User: The target is Holliday junction branch migration complex subunit RuvA, from Bacteroidota.

Target sequence: MISYLKGNVAACSATQIILEVNGIGYSLQISLNTYSAVQQLRECQLHTYLHITGGNQSPLMVYLFGFYEEAERDMFIHLLSITGVGANTVRLILSDLKPEEVQQAILSDNVGRFERIKGIGPKTAQRIILELKDKMAKTIISSKSDTITHNNIENEALNALILLGFNKTTAGAALQKALKQTGGELTVEALIKQSLRNL

Starting binder sequence: GSRRARRRREAEELLDDLIDLFVEQYVRARDAGVNLFSGRRGRIYLNFLQEFRELYRELRAALRNDDFDDLDELRRRFDRMARFYRSQ

Predicted starting complex, target first:
Amino acid sequence: MISYLKGNVAACSATQIILEVNGIGYSLQISLNTYSAVQQLRECQLHTYLHITGGNQSPLMVYLFGFYEEAERDMFIHLLSITGVGANTVRLILSDLKPEEVQQAILSDNVGRFERIKGIGPKTAQRIILELKDKMAKTIISSKSDTITHNNIENEALNALILLGFNKTTAGAALQKALKQTGGELTVEALIKQSLRNL
Amino acid sequence: GSRRARRRREAEELLDDLIDLFVEQYVRARDAGVNLFSGRRGRIYLNFLQEFRELYRELRAALRNDDFDDLDELRRRFDRMARFYRSQ
């Protein structure tokens, strides 16, 4: 319904931002990752998601969520679709993990990573991974080039191979072989290229 | 024979070219922030991935079976794919 809002930052905290757009102040709930991106800006554009709750035996409540990156909003929507995972829990996930890190945790079956987040027990963590694994294998996370560190090079290469349809065991073996072949100087591009030659 | 050895080298070169194209398009999509579930750029990239997987699978099968009867057709498909997606 509302795709984005662009305006002046009238107020900003770790969990909420007020954007003034043409004289209207919109209150948006945000993650810590979005807060970090916008906290010193005077004007910004946020992707949005309108969340409506209640209506059975309680009043309808309407919340607007804001995201600096479209990938964060898209991940929010994916996570929110999971039974037992509410909007505040998803905001906490995206405050602790960037979208790329959520994807990687799902693809690597990292149940423990999700259990560290308040409100997520083992059953919910397993459900997140089970229900989203196929979708995450087909997703490219949009991010700016200066946000990726060397610690994630291997994980990004693995994600690219899984995106192409290789199973985790085959892709992992090809990746480990490529790591030995490319020596100590690695880029994601070189690692993907060498892995595909090994497959 | 030696003709088959030459055709095998040509197939391996095509495989290298195809892998290079994938890496090129992957980096481009990553740097542009492409979302596969929305937008025109996402749809274009999904089409690329599908064409890449099909051509990659056929080319690997040709190399496994030492069967290069369709190699010239595979090269033409690659050339059209590369031209189209590089222009997007």

All structures and binding changes here are computed predictions, not measurements.

The first trial mutates binder Asp16 to Asn, Gly33 to Arg and Tyr56 to His. Asp16 forms a salt bridge with target Arg197, Gly33 has no steady contact, and Tyr56 touches target Phe166 and hydrogen-bonds to the Leu196 backbone. Does this help or harm?

Reply: Neither, really, in the prediction, so the start remains the reference. Asn16 hydrogen-bonds to target Arg197, Arg33 stays free, and His56 keeps only the Phe166 contact. Binder Arg60 gains packing against target Leu199, perhaps offsetting the losses.

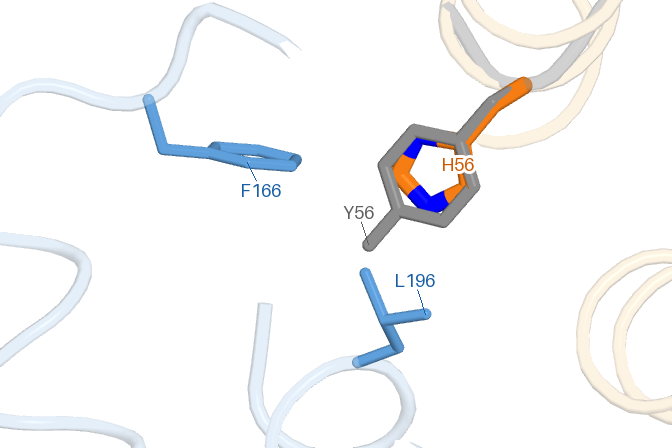
Tyr56 to His near target Phe166 and Leu196, with the old side chain gray, the new one orange and target residues blue. Here and below, any dashes link polar atoms that lie close in one sampled model; the text goes by what most predictions agree on, which may be fewer bonds.

User: Does the binder stick better with Tyr26 to Asp, Leu49 to Trp and Tyr56 to Ile? Tyr26 hydrogen-bonds to target Glu156 and lies against Ala160 and Ile192. Leu49 touches target Leu163, and Tyr56 meets Phe166 and Leu196.

Reply: No, predicted binding is worse. The binder has no reliable placement, so contacts cannot explain why. One possibility is that Asp26 sacrifices aromatic packing and repels target Glu156.

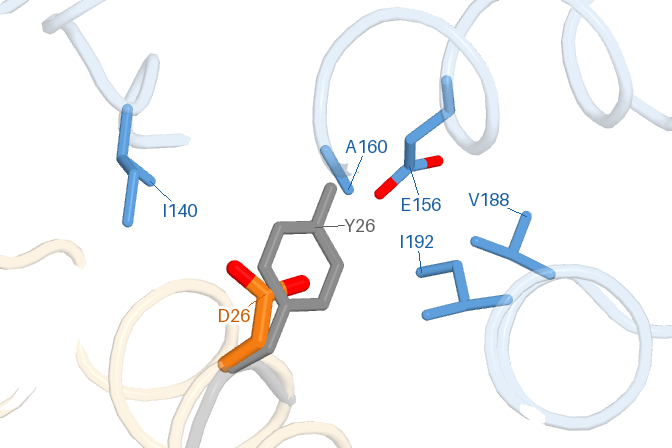
Tyr26 to Asp, overlaid on the reference pose near target Glu156, Ala160 and Ile192.

User: How do Asp16 to Glu, Asp20 to Gln and Gly33 to Asn alter the interaction? The aspartates pair with target Arg197 and Lys193 respectively, while Gly33 has no partner.

Reply: The modelled interaction is essentially unaltered. Glu16 keeps the salt bridge, Gln20 hydrogen-bonds to target Lys193, and Asn33 remains unpaired. Other polar partners seem acceptable to these basic target residues.

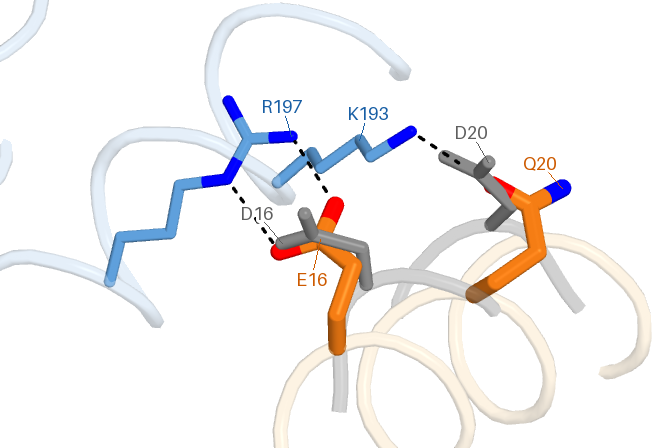
Asp16 to Glu and Asp20 to Gln beside target Lys193 and Arg197.

User: Would Val23 to Asp with Arg60 to Ile give me a better binder? Val23 rests against target Glu189, Ile192 and Lys193, and Arg60 hydrogen-bonds to the target's Leu199 backbone.

Reply: No, a worse binder is predicted, with no dependable pose. Asp23 may put an unwelcome charge beside target Ile192 and Glu189, and the Ile60 side chain cannot hydrogen-bond. Either could contribute.

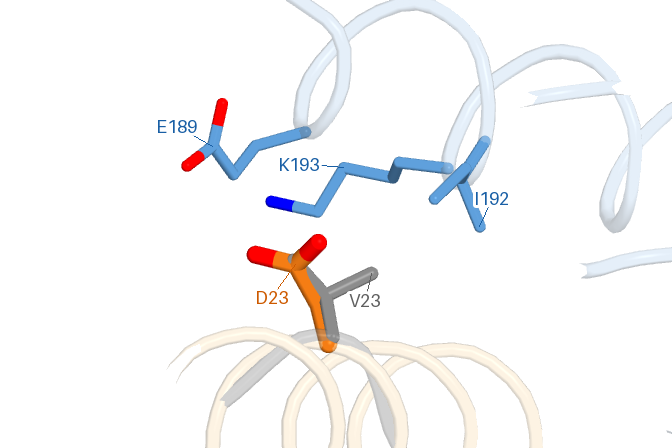
Val23 to Asp, overlaid on the reference pose near target Glu189, Ile192 and Lys193.

User: Tell me if Asp16 to Gln, Ile19 to Phe and Val27 to His compromise binding. In the binder's first helix, Asp16 pairs with target Arg197, Ile19 nestles against Lys193, Leu196 and Arg197, and Val27 touches Glu189.

Reply: Yes, predicted binding is compromised. The new contacts are uncertain, but the rings may be too bulky for sites that held smaller, branched side chains.

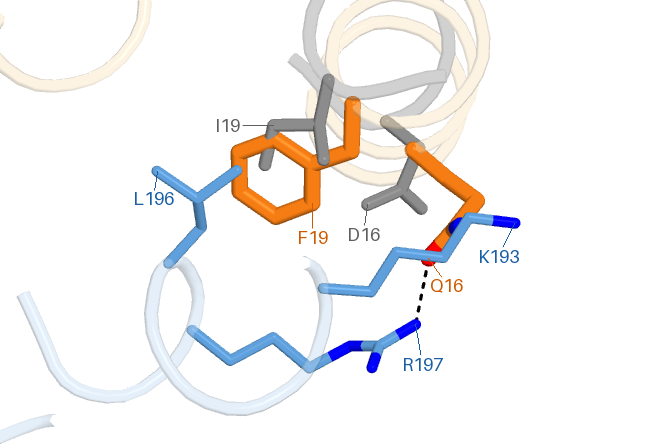
Ile19 to Phe and Asp16 to Gln near target Lys193, Leu196 and Arg197.

User: Gain, loss or no change from Val27 to Lys, Arg30 to Leu and Arg53 to Leu? Val27 touches target Glu189, Arg30 forms salt bridges with Glu156 and Glu189, and Arg53 leans on target Leu164.

Reply: A predicted loss, without a trustworthy binding arrangement. Leu30 cannot pair with the target's glutamates, a plausible cause that this trial does not isolate.

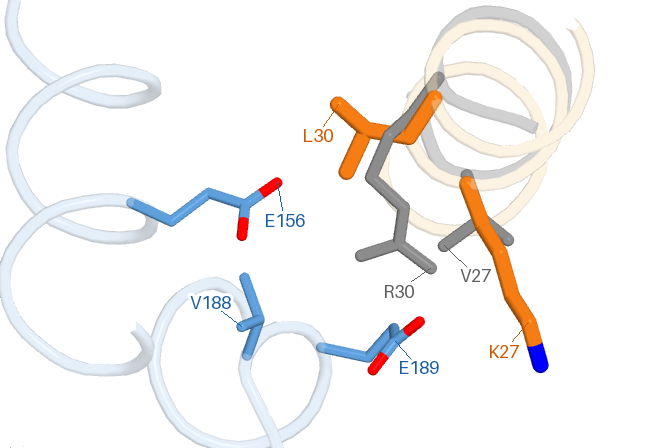
Arg30 to Leu and Val27 to Lys near target Glu156, Val188 and Glu189.

User: Does Phe22 to Tyr with Leu49 to His help or harm? Phe22 sits against target Leu164, Ile192 and Leu196, and Leu49 against Leu163.

Reply: Neither, by the prediction, and the reference stands. Tyr22 keeps target Leu164 and Ile192 but loses Leu196, while His49 reaches both Leu163 and Leu164. The packing changes may balance.

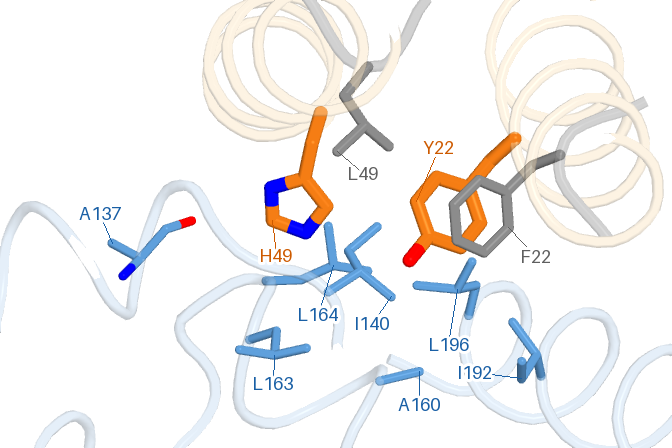
Phe22 to Tyr and Leu49 to His near target Leu163, Leu164, Ile192 and Leu196.

User: Do Asp20 to Tyr, Tyr26 to Ile and Asp31 to Tyr improve binding? Asp20 pairs with target Lys193, Tyr26 meets Glu156, Ala160 and Ile192, and Asp31 has no lasting contact.

Reply: No, they are expected to make it worse. The binder cannot be placed with confidence, possibly because the new side chains can supply neither Asp20's salt bridge nor Tyr26's hydrogen bond.

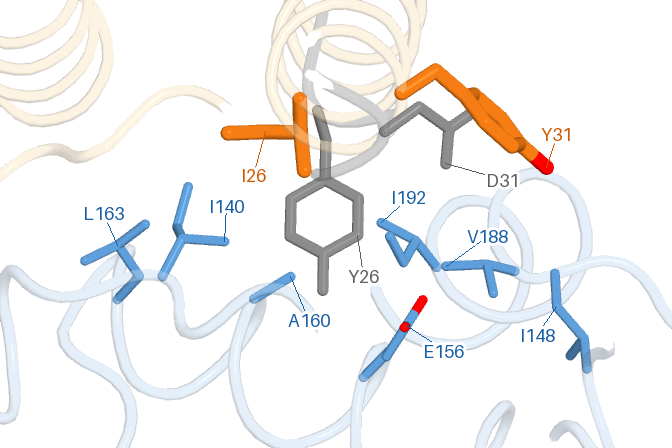
Tyr26 to Ile and Asp31 to Tyr, with target residues including Glu156, Ala160 and Ile192.

User: State how Asp17 to Gln, Tyr56 to His and Arg57 to Asp alter the interaction. Only Tyr56 steadily touches the target, at Phe166 and the Leu196 backbone.

Reply: The predicted interaction is greatly enhanced, and this becomes the reference. His56 keeps the backbone hydrogen bond and packs against target Leu199. Binder Leu36, Leu49 and Phe52 gain target Leu163, Leu164 and Leu196 respectively, while Arg53 loses its Leu164 packing. Gln17 and Asp57 make no steady contact but might help the helices settle. No single mutation can take the credit.

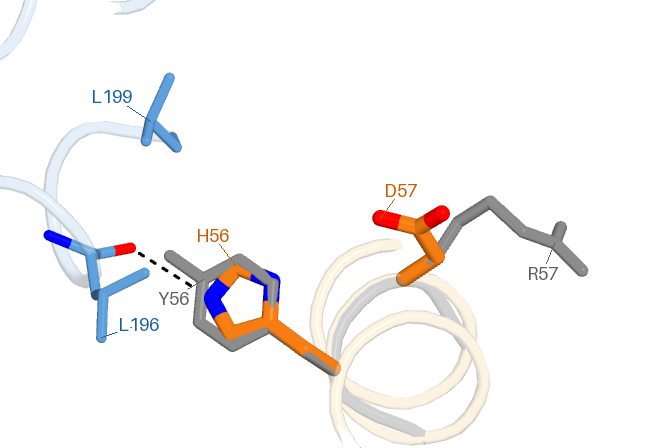
Tyr56 to His and Arg57 to Asp, with target Leu196 and Leu199.

User: Would Asp16 to Asn with Arg60 to Gln give me a better binder? Asp16 pairs with target Arg197, and Arg60 now hydrogen-bonds to that residue's backbone and touches Leu199.

Reply: No, an equivalent binder is predicted, so neither is kept. Asn16 hydrogen-bonds to target Arg197, and Gln60 bonds to the Leu196 backbone while retaining Leu199. Binder Leu36 loses target Leu163. The amides appear to be adequate substitutes.

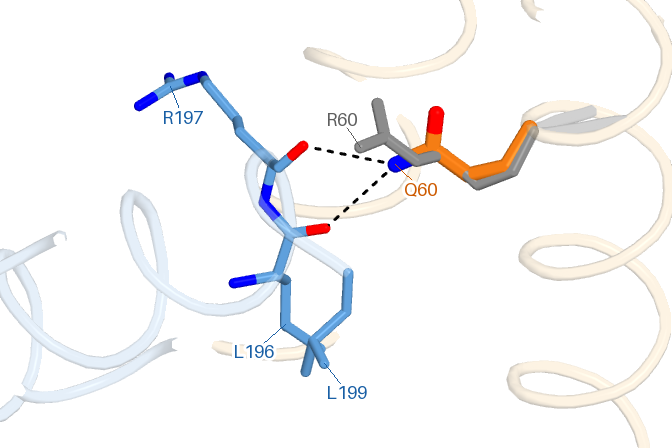
Arg60 to Gln beside target Leu196, Arg197 and Leu199.

User: Do Val34 to Ile, His56 to Tyr and Asp79 to Arg compromise binding? Of these, only His56 engages the target, at Leu196 and Leu199.

Reply: No, modelled binding is intact, at about the same level, and the reference stays. Tyr56 keeps the target Leu196 hydrogen bond and packs against Phe166 and Leu196, while binder Phe52 loses Leu196. Ile34 grazes target Ile140, and Arg79 is free. This suggests that His56 alone does not explain the earlier gain.

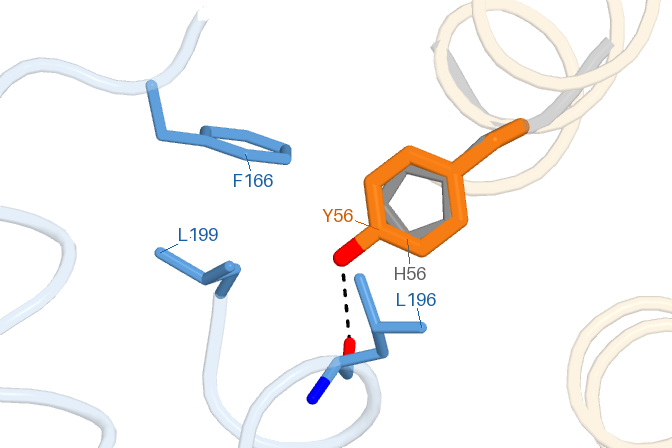
His56 to Tyr beside target Phe166, Leu196 and Leu199.

User: Gain, loss or no change from Arg30 to Tyr and Arg53 to Trp? Arg30 pairs with target Glu156 and Glu189. Arg53 now hydrogen-bonds to the target's Leu164 backbone and lies against Phe166.

Reply: A large predicted loss, with no convincing pose. The rings probably cannot replace the arginines' charge and flexible reach, though either mutation could dominate.

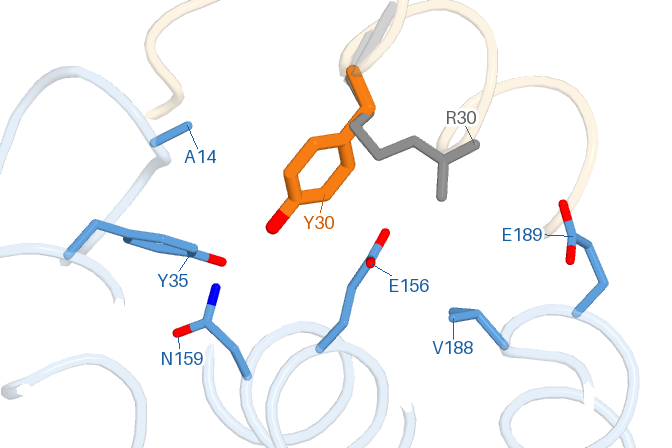
Arg30 to Tyr, overlaid on the reference pose near target Glu156 and Glu189.

User: Do Phe37 to Leu, Arg53 to Tyr and His56 to Thr help or harm? Loop residue Phe37 has no steady contact in this reference. Arg53 meets target Leu164 and Phe166, and His56 meets Leu196 and Leu199.

Reply: They harm predicted binding severely. The placement is too uncertain to show why, but the binder's second helix may lose its hydrogen bonds to the target backbone.

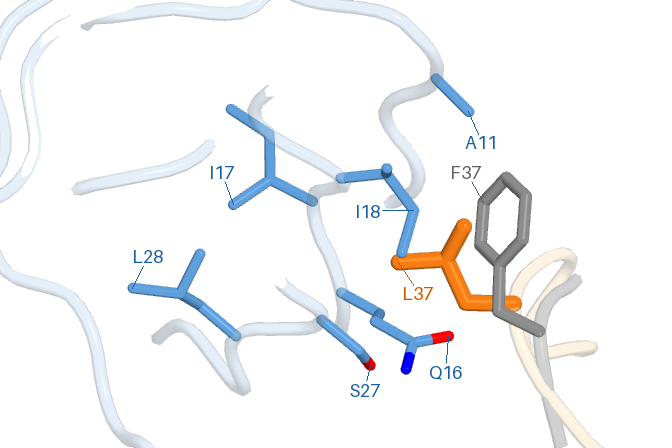
Phe37 to Leu, overlaid on the reference pose, with target residues including Gln16, Ile17 and Ile18.

User: Does the binder stick better with Leu36 to His, Leu49 to Trp and Arg53 to Met? Leu36 touches target Leu163, Leu49 touches Leu163 and Leu164, and Arg53 meets Phe166 and the Leu164 backbone.

Reply: No, computed binding is far worse. His36 now hydrogen-bonds to target Glu70 and Asp74, Trp49 adds target Ile140, and binder Arg30 reaches target Ser142. Met53 packs against target Leu164 and Phe166 without the hydrogen bond. Losing that bond or redirecting the loop may outweigh the added contacts.

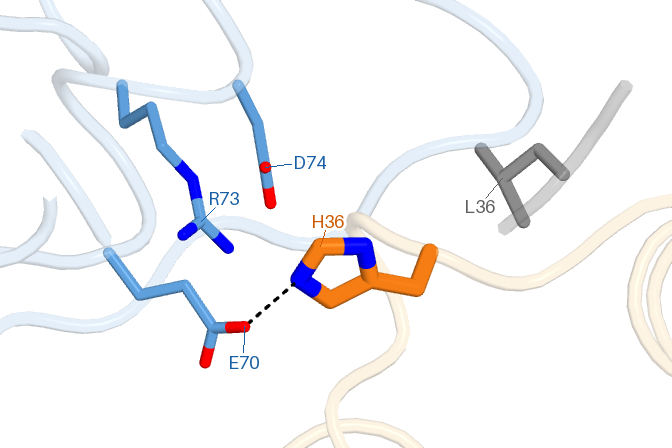
Leu36 to His beside target Glu70, Arg73 and Asp74.

User: How do Arg60 to Gln and Asp79 to Glu alter the interaction? Arg60 contacts target Leu199 and the Arg197 backbone. Asp79, in the binder's third helix, has no target partner.

Reply: The predicted interaction is enhanced, and both mutations enter the reference. Gln60 hydrogen-bonds to the backbones of target Leu196 and Arg197 and retains Leu199, while Glu79 stays free. The amide may suit this helix end, but it brought no gain alongside Asn16, so context seems to matter.

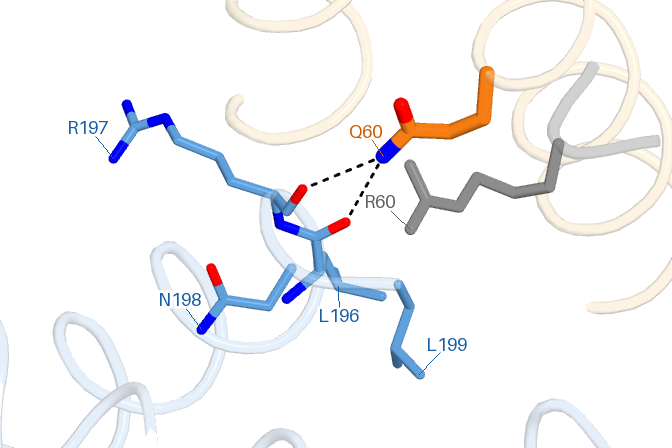
Arg60 to Gln beside target Leu196, Arg197, Asn198 and Leu199.

User: Would Phe22 to Tyr, Val23 to Ile and Asp67 to Asn give me a better binder? Phe22 touches target Leu164, Ile192 and Leu196, Val23 now touches only Glu189 and Lys193, and loop residue Asp67 is free.

Reply: Yes, a better binder is predicted, and it becomes the reference. Tyr22 keeps the same partners, Ile23 adds target Ile192, and Asn67 remains free, though binder Tyr26 loses target Ala160. Isoleucine's extra carbon may fill a gap, but its effect is not isolated.

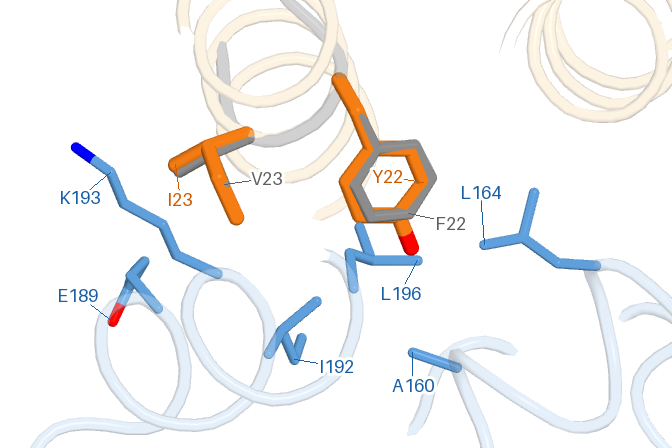
Phe22 to Tyr and Val23 to Ile near target Leu164, Glu189, Ile192, Lys193 and Leu196.

User: Tell me if Asp20 to Tyr, Tyr45 to Trp and Gln60 to Val compromise binding. Asp20 pairs with target Lys193, Tyr45 touches Ile140, and Gln60 meets Leu199 and the Leu196 and Arg197 backbones.

Reply: Yes, predicted binding is badly compromised, and the binder shifts. Tyr20 and Trp45 lack steady contacts, Val60 keeps only target Leu199, and binder Ile23 loses Ile192. Binder Tyr22 and Tyr26 reach target Ala160, apparently too little to repay the lost salt bridge and hydrogen bonds.

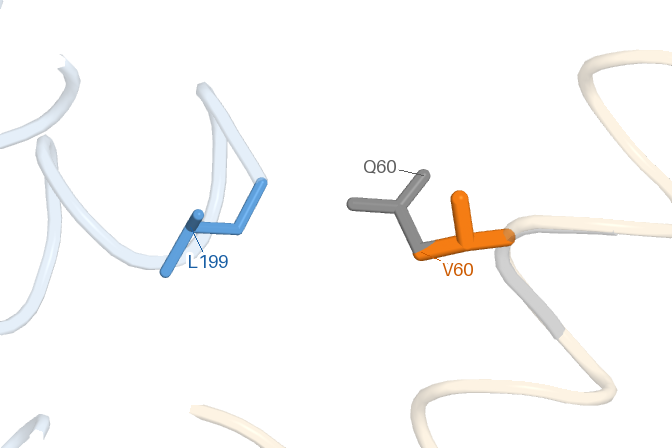
Gln60 to Val beside target Leu199.

User: Gain, loss or no change from Tyr22 to Ala and Tyr26 to Val? Tyr22 covers target Leu164, Ile192 and Leu196. Tyr26 covers target Ile140, Val188 and Ile192 and hydrogen-bonds to Glu156.

Reply: A large loss in modelled binding. The binder moves, and both new residues touch only target Leu164. Binder Val27 and Arg30 lose target Glu189, and Arg53 loses its Leu164 hydrogen bond, although His56 gains Phe166. The small side chains probably leave this hydrophobic surface underfilled.

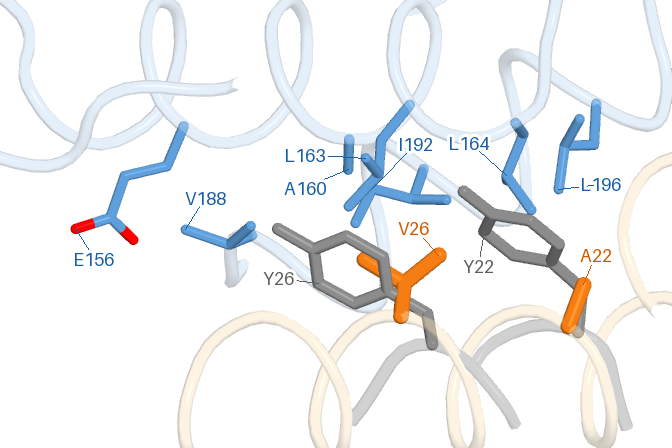
Tyr26 to Val and Tyr22 to Ala, with target Glu156, Leu164, Val188, Ile192 and Leu196.

User: Which design is best overall, and what does this target want?

Reply: The best carries Asp17 to Gln, Phe22 to Tyr, Val23 to Ile, Tyr56 to His, Arg57 to Asp, Arg60 to Gln, Asp67 to Asn and Asp79 to Glu. It is predicted to bind far better than the start, with a confidently modelled interface.

Final binder sequence: GSRRARRRREAEELLDQLIDLYIEQYVRARDAGVNLFSGRRGRIYLNFLQEFRELHDELQAALRNDNFDDLDELRRRFERMARFYRSQ

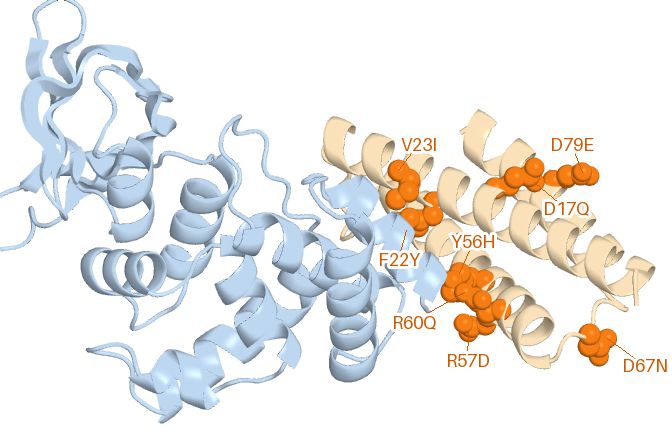
The final complex, with the target pale blue, the binder pale orange and side chains that differ from the start as orange spheres.

The predictions favor a hydrophobic center over target Leu163, Leu164, Ile192 and Leu196. The binder supplies it with branched side chains at 19 and 23, aromatic rings at 22, 26 and 52, and leucine at 49.

Around it, they favor acidic or amide side chains at binder 16 and 20, facing target Arg197 and Lys193, and arginine at 30, facing target Glu189. Binder Arg53, histidine or tyrosine at 56, and glutamine or arginine at 60 provide hydrogen bonds to the target backbone.

They disfavor designs that put aspartate in the center, shrink the rings at 22 and 26, or trade the polar side chains at 20, 30, 53 and 60 for hydrophobic or aromatic ones. Because the mutations come in groups, each positional preference remains an inference.